Researcher: The target is a methyl-accepting chemotaxis protein from Gammaproteobacteria, possibly only one domain of it.

Target sequence: MTLEDLFDRNYRAQPGTNPIRYNTRFDRYADEVLPAIQEPLLARSEALVYAIATTPDGYVPTHNRAFSQPPVGDPEIDKVKSRSKRLFNDRTGARCGSHERKVLLQTYSRDTGELMHDLSVPIMVGGRHWGGLRLGYRPEP

Starting nanobody, numbered straight along the chain: QVQLVESGGGLVQAGGSLRLSCAASGSIPRPKLSGWYRQAPGKQRELVAAIEILGTIVYADSVKGRFTLSRDNAKNTVYLQMNSLKPEDTAVYYCNVISVREYWGQGTQVTVSS

The predicted pose of the binder on its target:
């Protein structure tokens, strides 16, 4: 896999999926490497709901294990259980991947309706901004 | 080493009810996703119902309105209330919990006679 593949931003829709899933040239590499980074981060705190990498457009190639189940063809089930390879391109999702601050903290409503805090940091690859790492948690006392 | 233990399965007449329980033998860090799958003879295992960490519950179309999933977070236990049972609900029911690791129960047989 080349550096050019890693920066593929041509998201090709997977026919028949709902919510719509996409593919990029870096999907297989992401599936191989991201869990070893993301899952230990998720395990650090019981308050964390997710720990995921995203492109500047809000594309999540590899979600956390619990939410990376194969789609079954039921949109209500897939919306909850099959969250890999989706574009989360609302204002919050786009900011998570595109900002270049050390840290960005946002509060937002998920596509499933829950209020969330999101802390994100940039991911740099070879000196180039690739996207962001999102850490999601509940706004609880 | 944590094990999931299902209970509440058995034989019931069509139209009847059963309540399945799934309890962990030890502590599981806050589950991200918990639920039930079922597998009938000669068929693929299918999702019945699941609840995620923030409380959203999803059901398979075939059980909506008849089955109710609930969770007791203090006991780390999930329940499946199965009402208006049909012969088509006959299967082995498996508890599934995903946290950092994935856990499966051994399964409990549910048999619905016509």
């Amino acid at each position: 896999m080349t550096l050019e593949d890693l920066f593929d931003r041509n998201y090709r829709a997977q026919p028949g999926t709902n919510p719509i899933r996409y593919n990029t040239r870096f999907d297989r590499y992401a599936d191989e490497v991201l869990p070893a980074i993301q899952e230990p981060l998720l395990a650090r705190s019981e308050a964390l709901v997710y720990a995921i990498a995203t492109t500047p457009d809000g594309y999540v190639p590899t979600h956390n294990r619990a939410f990376s189940q194969p789609p079954v063809g039921d949109p209500e089930i897939d919306k909850v259980k099959s969250r890999s390879k989706r574009l989360f391109n609302d204002r919050t999702g786009a900011r998570c991947g595109s900002h270049e601050r050390k840290v960005l903290l946002q509060t937002y409503s998920r596509d499933t309706g829950e209020l969330m805090h999101d802390l994100s940091v940039p991911i740099m690859v070879g000196g180039r901004h690739w996207g962001g790492l999102r850490l999601g948690y509940r706004p609880e006392p | 080493q944590v094990q999931l233990v299902e209970s509440g399965g058995g034989l019931v007449q069509a139209g009847g009810s059963l309540r399945l329980s799934c309890a962990a033998s030890g502590s599981i860090p806050r589950p991200k996703l918990s639920g039930w799958y079922r597998q009938a003879p000669g068929k693929q295992r299918e999702l019945v119902a699941a609840i995620e960490i923030l409380g959203t519950i999803v059901y398979a179309d075939s059980v909506k309105g008849r089955f109710t999933l609930s969770r007791d977070n203090a006991k780390n236990t999930v329940y499946l209330q199965m009402n208006s049972l049909k012969p088509e609900d006959t299967a082995v029911y498996y508890c599934n919990v995903i946290s950092v690791r994935e856990y499966w129960g051994q399964g409990t047989q549910v048999t619905v006679s016509s």

Modeller: Every gain, loss or lack of change described here is a computed estimate, as are the structures; none of it is measured.

Researcher: The first variant changes one residue in CDR2, Ile53 to Leu. What does the isoleucine do beforehand?

Modeller: Ile53 packs against the target's Val49, and its backbone hydrogen-bonds to the target's Arg138. The substitution is predicted to diminish binding by a large margin, so the template keeps Ile53. The model finds no reliable placement for Leu53, and the contacts don't explain so large a drop from swapping two greasy side chains of equal size.

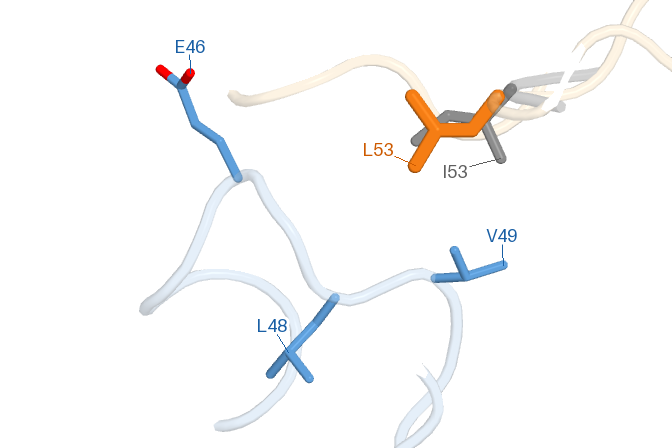
Close-up of Ile53 to Leu, with the old side chain in gray, the new one in orange and the target's Glu46, Leu48 and Val49 in blue. Only one of the repeated predictions is pictured each time, with dashes for its possible hydrogen bonds; the text follows the consensus of the predictions, so the two can differ.

Researcher: Next, two substitutions together: Pro29 to His in CDR1 and Val58 to Tyr in CDR2. What is at stake?

Modeller: Pro29 only grazes the target's Glu46, while Val58 sits snugly on Ile77 and Val80. The pair is disfavored by the calculation, and the template is unchanged. Neither new residue has a trustworthy pose. Tyrosine may be too bulky for the space valine fills, but the two changes can't be separated.

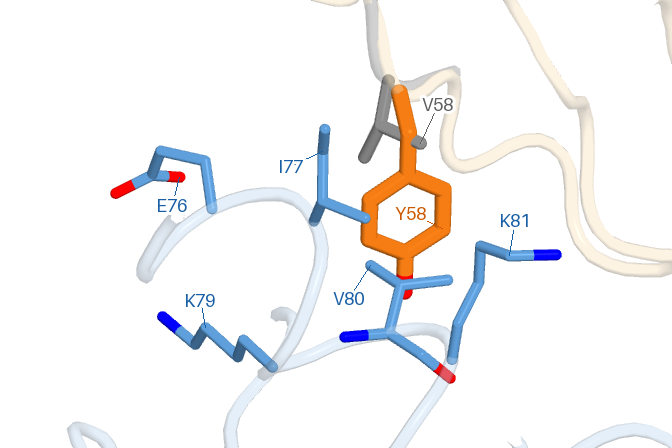
Close-up of Val58 to Tyr, laid onto the earlier design's pose, with the target's Glu76, Ile77, Lys79, Val80 and Lys81.

Researcher: What about Thr56 to Ile, also in CDR2?

Modeller: Thr56 makes only glancing contact with the target's Val80, Thr112 and Glu114. This substitution is predicted to be beneficial, and Ile56 joins the template. The new side chain packs firmly against Glu114. A likely reason is that isoleucine offers more nonpolar surface than threonine.

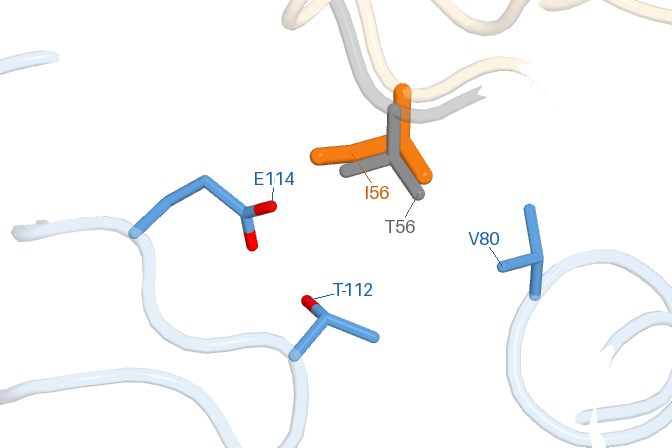
Close-up of Thr56 to Ile, with the target's Val80, Thr112 and Glu114.

Researcher: Now Lys32 to Tyr in CDR1, combined with Ile53 to Leu. What does the lysine contribute?

Modeller: Lys32 lies over the target's Leu42, Ala66 and Phe67, and its side chain hydrogen-bonds to the backbone of Leu48. Ile53 still has its contacts with Val49 and Arg138. Predicted binding is much weaker, and neither substitution is kept. No dependable pose emerges, so the contacts can't say how the loss arises or what Tyr32 adds to it.

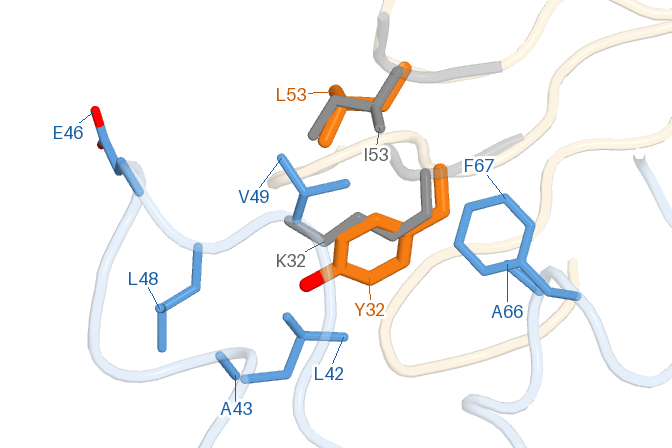
Close-up of Lys32 to Tyr and Ile53 to Leu, with the target's Leu42, Ala43, Glu46, Leu48, Val49, Ala66 and Phe67.

Researcher: Suppose Val100 to Ile, in CDR3, is added to that same pair?

Modeller: Val100 packs on the target's Ala43, and its backbone hydrogen-bonds to Arg65; Lys32 and Ile53 have the roles just described. The triple variant is predicted to bind far more weakly than the template, which stays put. Again the interface can't be modelled with confidence, so no single substitution can be blamed.

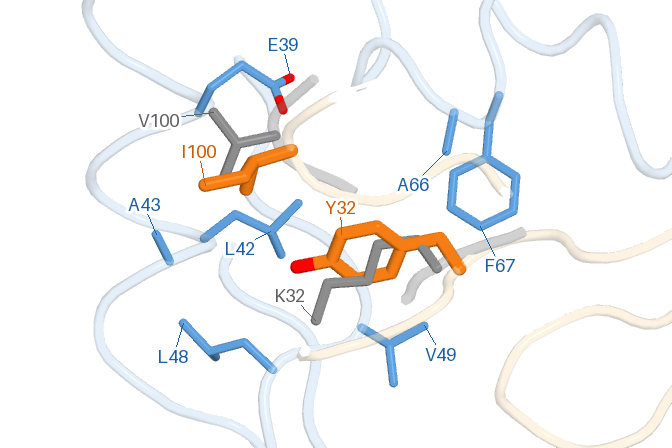
Close-up of Lys32 to Tyr and Val100 to Ile, with the target's Glu39, Leu42, Ala43, Leu48, Val49, Ala66 and Phe67.

Researcher: And Lys32 to Tyr with Glu52 to Asp, in CDR2, leaving Ile53 alone?

Modeller: Glu52 touches the target's Phe67 and Val80 and forms a salt bridge with Arg110, although the like-charged Glu114 is close by. Lys32 is as before. The calculation strongly disfavors this pair, and the template retains both original residues. Asp52 keeps the negative charge on a shorter side chain, which may reach less well, but without a reliable pose that remains a guess.

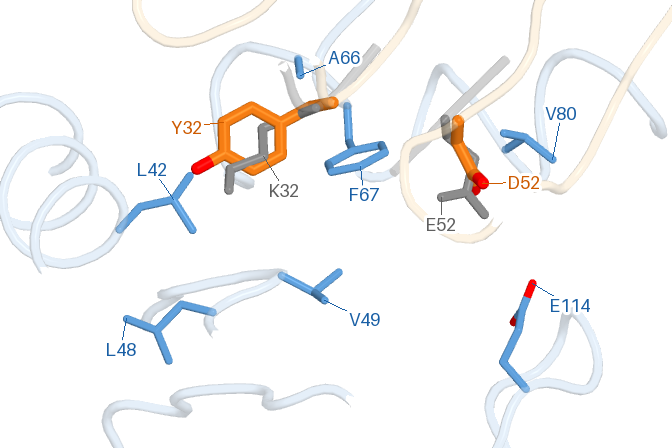
Close-up of Lys32 to Tyr and Glu52 to Asp, with the target's Leu42, Leu48, Val49, Ala66, Phe67, Val80 and Glu114.

Researcher: The next variant has three substitutions: Leu33 to Ile, Leu54 to Gly, and Ile56 back to Thr. What do the old residues hold?

Modeller: In CDR1, Leu33 packs on the target's Ala66 and Lys81. In CDR2, Leu54 covers Val49, Arg110, Glu114 and Arg138, and Ile56 rests on Glu114. Together the changes are predicted to be strongly deleterious, so the template keeps all three residues. The pose is lost. Glycine has no side chain to replace leucine's broad contact, a plausible cause, though the other two changes may share it.

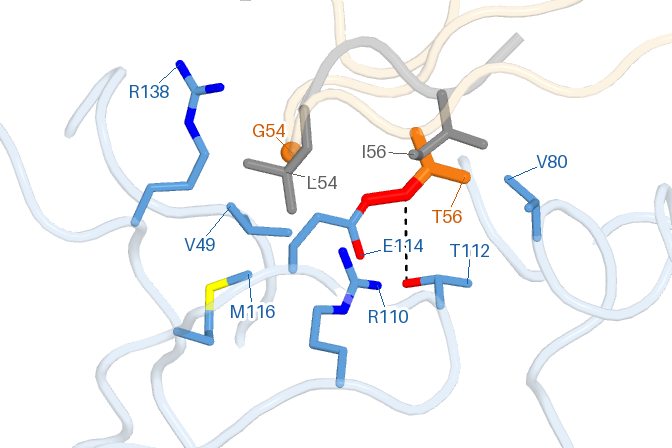
Close-up of Leu54 to Gly and Ile56 to Thr, with the target's Val49, Val80, Arg110, Thr112, Glu114, Met116 and Arg138.

Researcher: What if Lys32 to Tyr is paired only with Val100 to Ile?

Modeller: The old contacts are Lys32's packing and its hydrogen bond to Leu48, plus Val100's packing on Ala43 and backbone bond to Arg65. Predicted binding is weaker, and the template stands. This time the pose is readable: Tyr32 packs on Leu42, Val49, Ala66 and Phe67, Ile100 stays on Ala43, and Leu33 gains Phe67. Both hydrogen bonds disappear, which may outweigh the added packing.

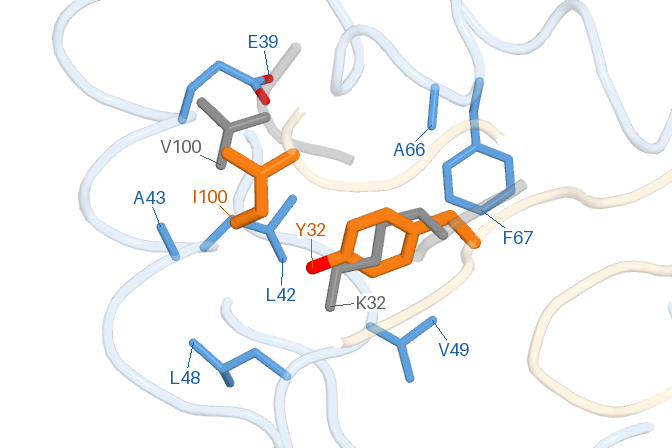
Close-up of Lys32 to Tyr and Val100 to Ile, with the target's Glu39, Leu42, Ala43, Leu48, Val49, Ala66 and Phe67.

Researcher: Here is another triple: Pro29 to Ser, Leu33 to Met and Ile53 to Leu. Where do these start from?

Modeller: Pro29 has no lasting contact, Leu33 packs on the target's Ala66 and Lys81, and Ile53 has Val49 plus its backbone bond to Arg138. The trio is predicted to boost binding, and all three substitutions enter the template. Met33 keeps its old contacts and adds Phe67; Leu53 packs on Val49 and Phe67 but gives up the Arg138 bond. Ser29 remains idle, and Tyr37 in the framework loses a hydrogen bond to Lys81. The extra nonpolar contact with Phe67 may help, but credit belongs to the set.

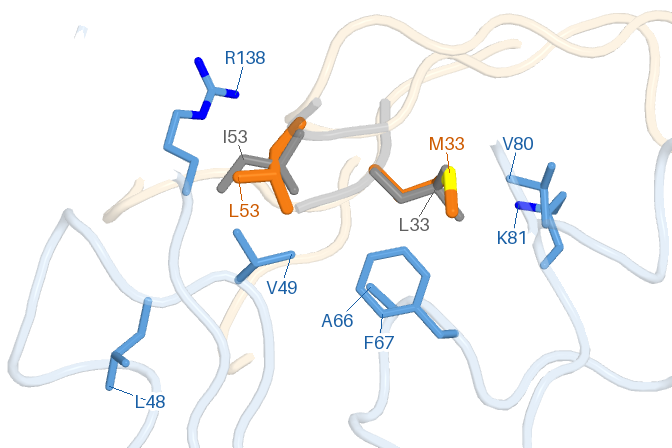
Close-up of Leu33 to Met and Ile53 to Leu, with the target's Leu48, Val49, Ala66, Phe67, Val80, Lys81 and Arg138.

Researcher: On this new template, what of Lys32 to Ser, Tyr59 to Glu and Arg101 to Tyr?

Modeller: Lys32 now packs on the target's Leu42 and Ala66 and still bonds to the backbone of Leu48. Tyr59, in CDR2, skims Asp74 and Ile77, and Arg101, in CDR3, brushes Arg65. The combination is predicted to bind more weakly, and none of it is carried forward. Ser32 touches only Phe67, Glu59 skims Ile77, and Tyr101 still brushes Arg65. Glu52 gains Phe67 and Val58 gains Lys81. Serine is probably too short to replace lysine's contacts, though its share of the loss is unknown.

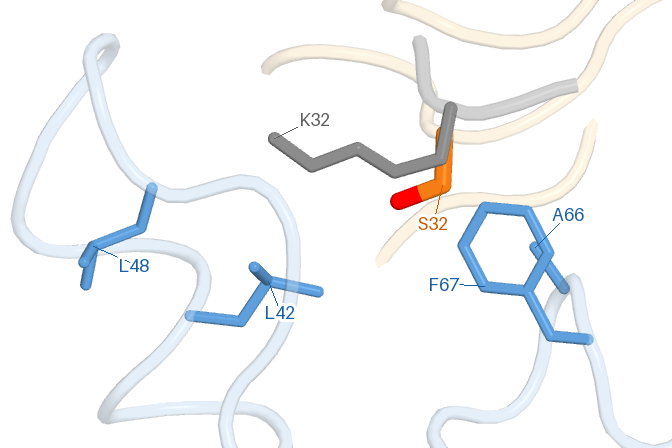
Close-up of Lys32 to Ser, with the target's Leu42, Leu48, Ala66 and Phe67.

Researcher: How does Glu52 to Asp behave by itself?

Modeller: Glu52 packs on the target's Val80 and pairs with Arg110, with Glu114 still nearby. The substitution is predicted to be neutral, and the template keeps Glu52. Asp52 drops those contacts and packs on Phe67, while Ile56 picks up Val80. The gains and losses may roughly cancel.

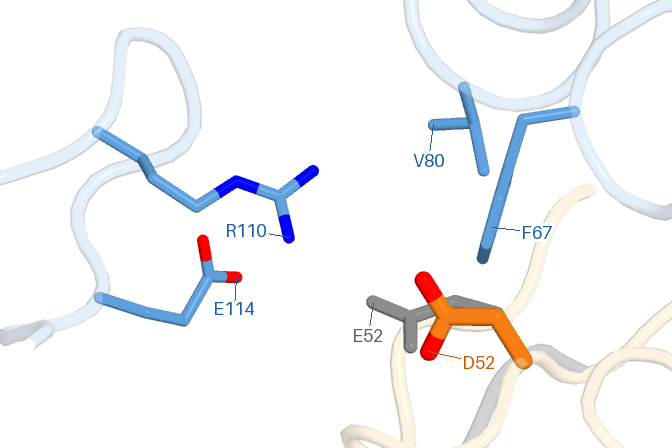
Close-up of Glu52 to Asp, with the target's Phe67, Val80, Arg110 and Glu114.

Researcher: And Leu54 to Arg, also alone?

Modeller: Leu54 packs against the target's Val49, Glu114 and Arg138. Arginine here is predicted to diminish binding severely, so Leu54 stays. The new side chain has no credible pose. A likely problem is placing a positive charge where a nonpolar residue packs, close to the target's own Arg138.

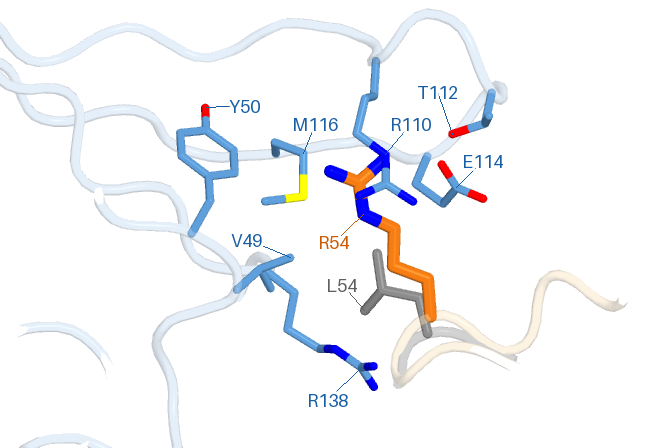
Close-up of Leu54 to Arg, laid onto the earlier design's pose, with the target's Val49, Tyr50, Arg110, Thr112, Glu114, Met116 and Arg138.

Researcher: Consider a gentler change there, Leu54 to Ile, together with Ile98 to His in CDR3.

Modeller: Leu54 has the contacts just named, and Ile98 packs on the target's Arg65 and Ala66. The calculation disfavors the pair, and the template doesn't change. Ile54 keeps Glu114 and Arg138 but loses Val49; His98 keeps only Ala66. Met33 also lets go of Ala66, and Val100 loses its backbone bond to Arg65. This general thinning of contacts fits the result without showing which substitution matters more.

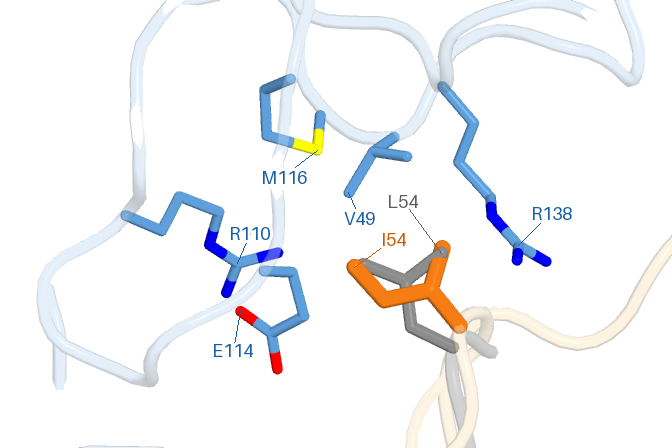
Close-up of Leu54 to Ile, with the target's Val49, Arg110, Glu114, Met116 and Arg138.

Researcher: What happens when Val100 is trimmed to Ala?

Modeller: Val100 packs on the target's Ala43 and bonds through its backbone to Arg65. The substitution leaves predicted binding about where it was, and Val100 is retained. Ala100 loses the packing but keeps the backbone bond, which suggests that the contact with Ala43 is worth little.

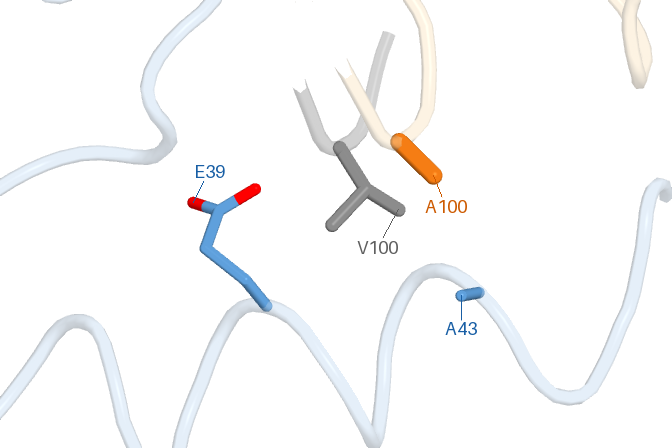
Close-up of Val100 to Ala, with the target's Glu39 and Ala43.

Researcher: Next come Met33 to Trp and Glu52 to Leu. Which contacts are exposed to change?

Modeller: Met33 packs on the target's Ala66, Phe67 and Lys81; Glu52 has Val80 and the salt bridge with Arg110. Predicted binding is far weaker, and the template keeps both residues. Neither replacement can be placed reliably. Tryptophan's bulk may be hard to fit, but the loss of Glu52's charge could matter as well.

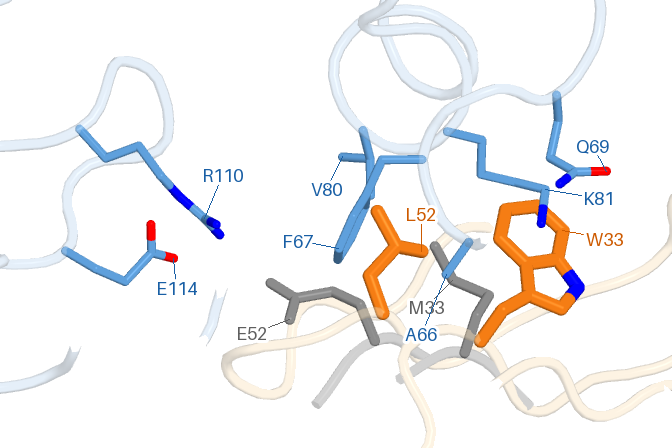
Close-up of Met33 to Trp and Glu52 to Leu, laid onto the earlier design's pose, with the target's Ala66, Phe67, Gln69, Val80, Lys81, Arg110 and Glu114.

Researcher: Then Leu54 to Phe, Tyr59 to Phe and Ser99 to Thr, the last in CDR3?

Modeller: Leu54 covers the target's Val49, Glu114 and Arg138, Tyr59 skims Asp74 and Ile77, and Ser99 lightly touches Glu39 and Arg65. The trio is predicted to be neutral, so the template holds. Phe54 keeps leucine's contacts and adds Met116, Phe59 behaves like Tyr59, and Thr99 touches nothing steadily. Arg30 swaps its packing on Glu46 for a backbone hydrogen bond to it, and Ile56 loses Glu114. Phenylalanine, also nonpolar, seems to be tolerated at 54.

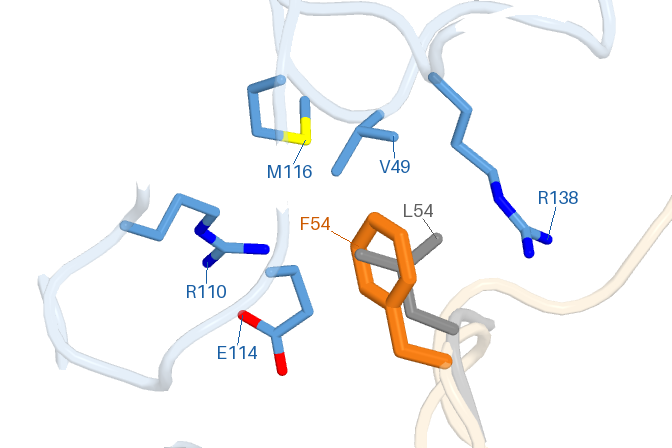
Close-up of Leu54 to Phe, with the target's Val49, Arg110, Glu114, Met116 and Arg138.

Researcher: Lys32 to Tyr with Glu52 to Asp was tried on an earlier template. What about the same pair on this one?

Modeller: Lys32 packs on the target's Leu42 and Ala66 and bonds to the backbone of Leu48; Glu52 has Val80 and Arg110. Here the pair is favored by the calculation, and both substitutions enter the template. Tyr32 keeps Leu42 and Ala66, and Asp52 packs on Phe67. Arg30's side chain gains hydrogen bonds to the backbone of Leu42, Ser45 and Leu48, while Met33 loses Ala66 and Ile98 loses Arg65. Arg30's new bonds may explain the gain. Since Asp52 alone is neutral on this template, the improvement appears to need Tyr32.

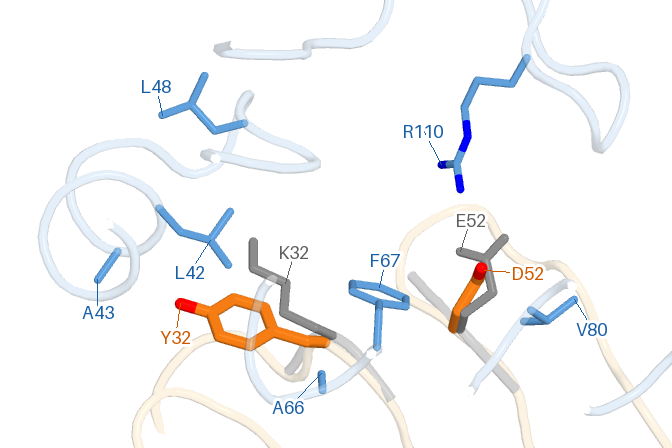
Close-up of Lys32 to Tyr and Glu52 to Asp, with the target's Leu42, Ala43, Leu48, Ala66, Phe67, Val80 and Arg110.

Researcher: Which design stands as the best overall?

Modeller: This last one, with Ser29, Tyr32, Met33, Asp52, Leu53 and Ile56 replacing the starting residues. It is predicted to bind much more tightly than the start, with a confidently modelled interface.

Final sequence: QVQLVESGGGLVQAGGSLRLSCAASGSISRPYMSGWYRQAPGKQRELVAAIDLLGIIVYADSVKGRFTLSRDNAKNTVYLQMNSLKPEDTAVYYCNVISVREYWGQGTQVTVSS

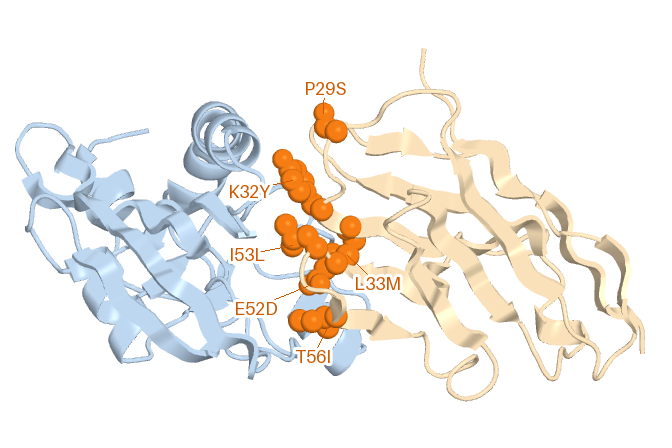
The whole final complex, with the target in pale blue, the nanobody in pale orange and the side chains that differ from the start as orange spheres.

Researcher: So what does this target want from a binder?

Modeller: The predictions favor a mostly nonpolar CDR2. Position 54 needs a sizeable nonpolar side chain against Val49, Glu114 and Arg138: leucine serves, phenylalanine seems tolerated, and arginine is strongly disfavored. Glycine and isoleucine also appear in weaker variants, but never alone. Isoleucine is favored over threonine at 56. Val58 fills a spot on Ile77 and Val80, and tyrosine there is doubtful.

Researcher: And the positions whose results shift?

Modeller: They depend on their surroundings. Leu53 is harmful alone in the starting design, yet belongs to a favorable set with Ser29 and Met33. Tyr32 with Asp52 fails before that set is present and helps after it. At 32, the predictions finally favor an aromatic residue over Leu42 and Ala66, with Arg30 bonding to the backbone nearby. At 33, methionine suits Phe67 and Lys81, while tryptophan is suspect. At 52, aspartate matches glutamate once the set is in place; leucine appears only in a failed pair.

Researcher: What about CDR3?

Modeller: It asks for less. Ile98 offers nonpolar contact with Ala66, and histidine there is questionable. Val100 can shrink to alanine at no predicted cost. Overall, the predictions favor keeping nonpolar packing around Val49, Phe67, Val80 and Glu114, avoiding added positive charge beside Arg138, and retesting a failed substitution when its neighbors change.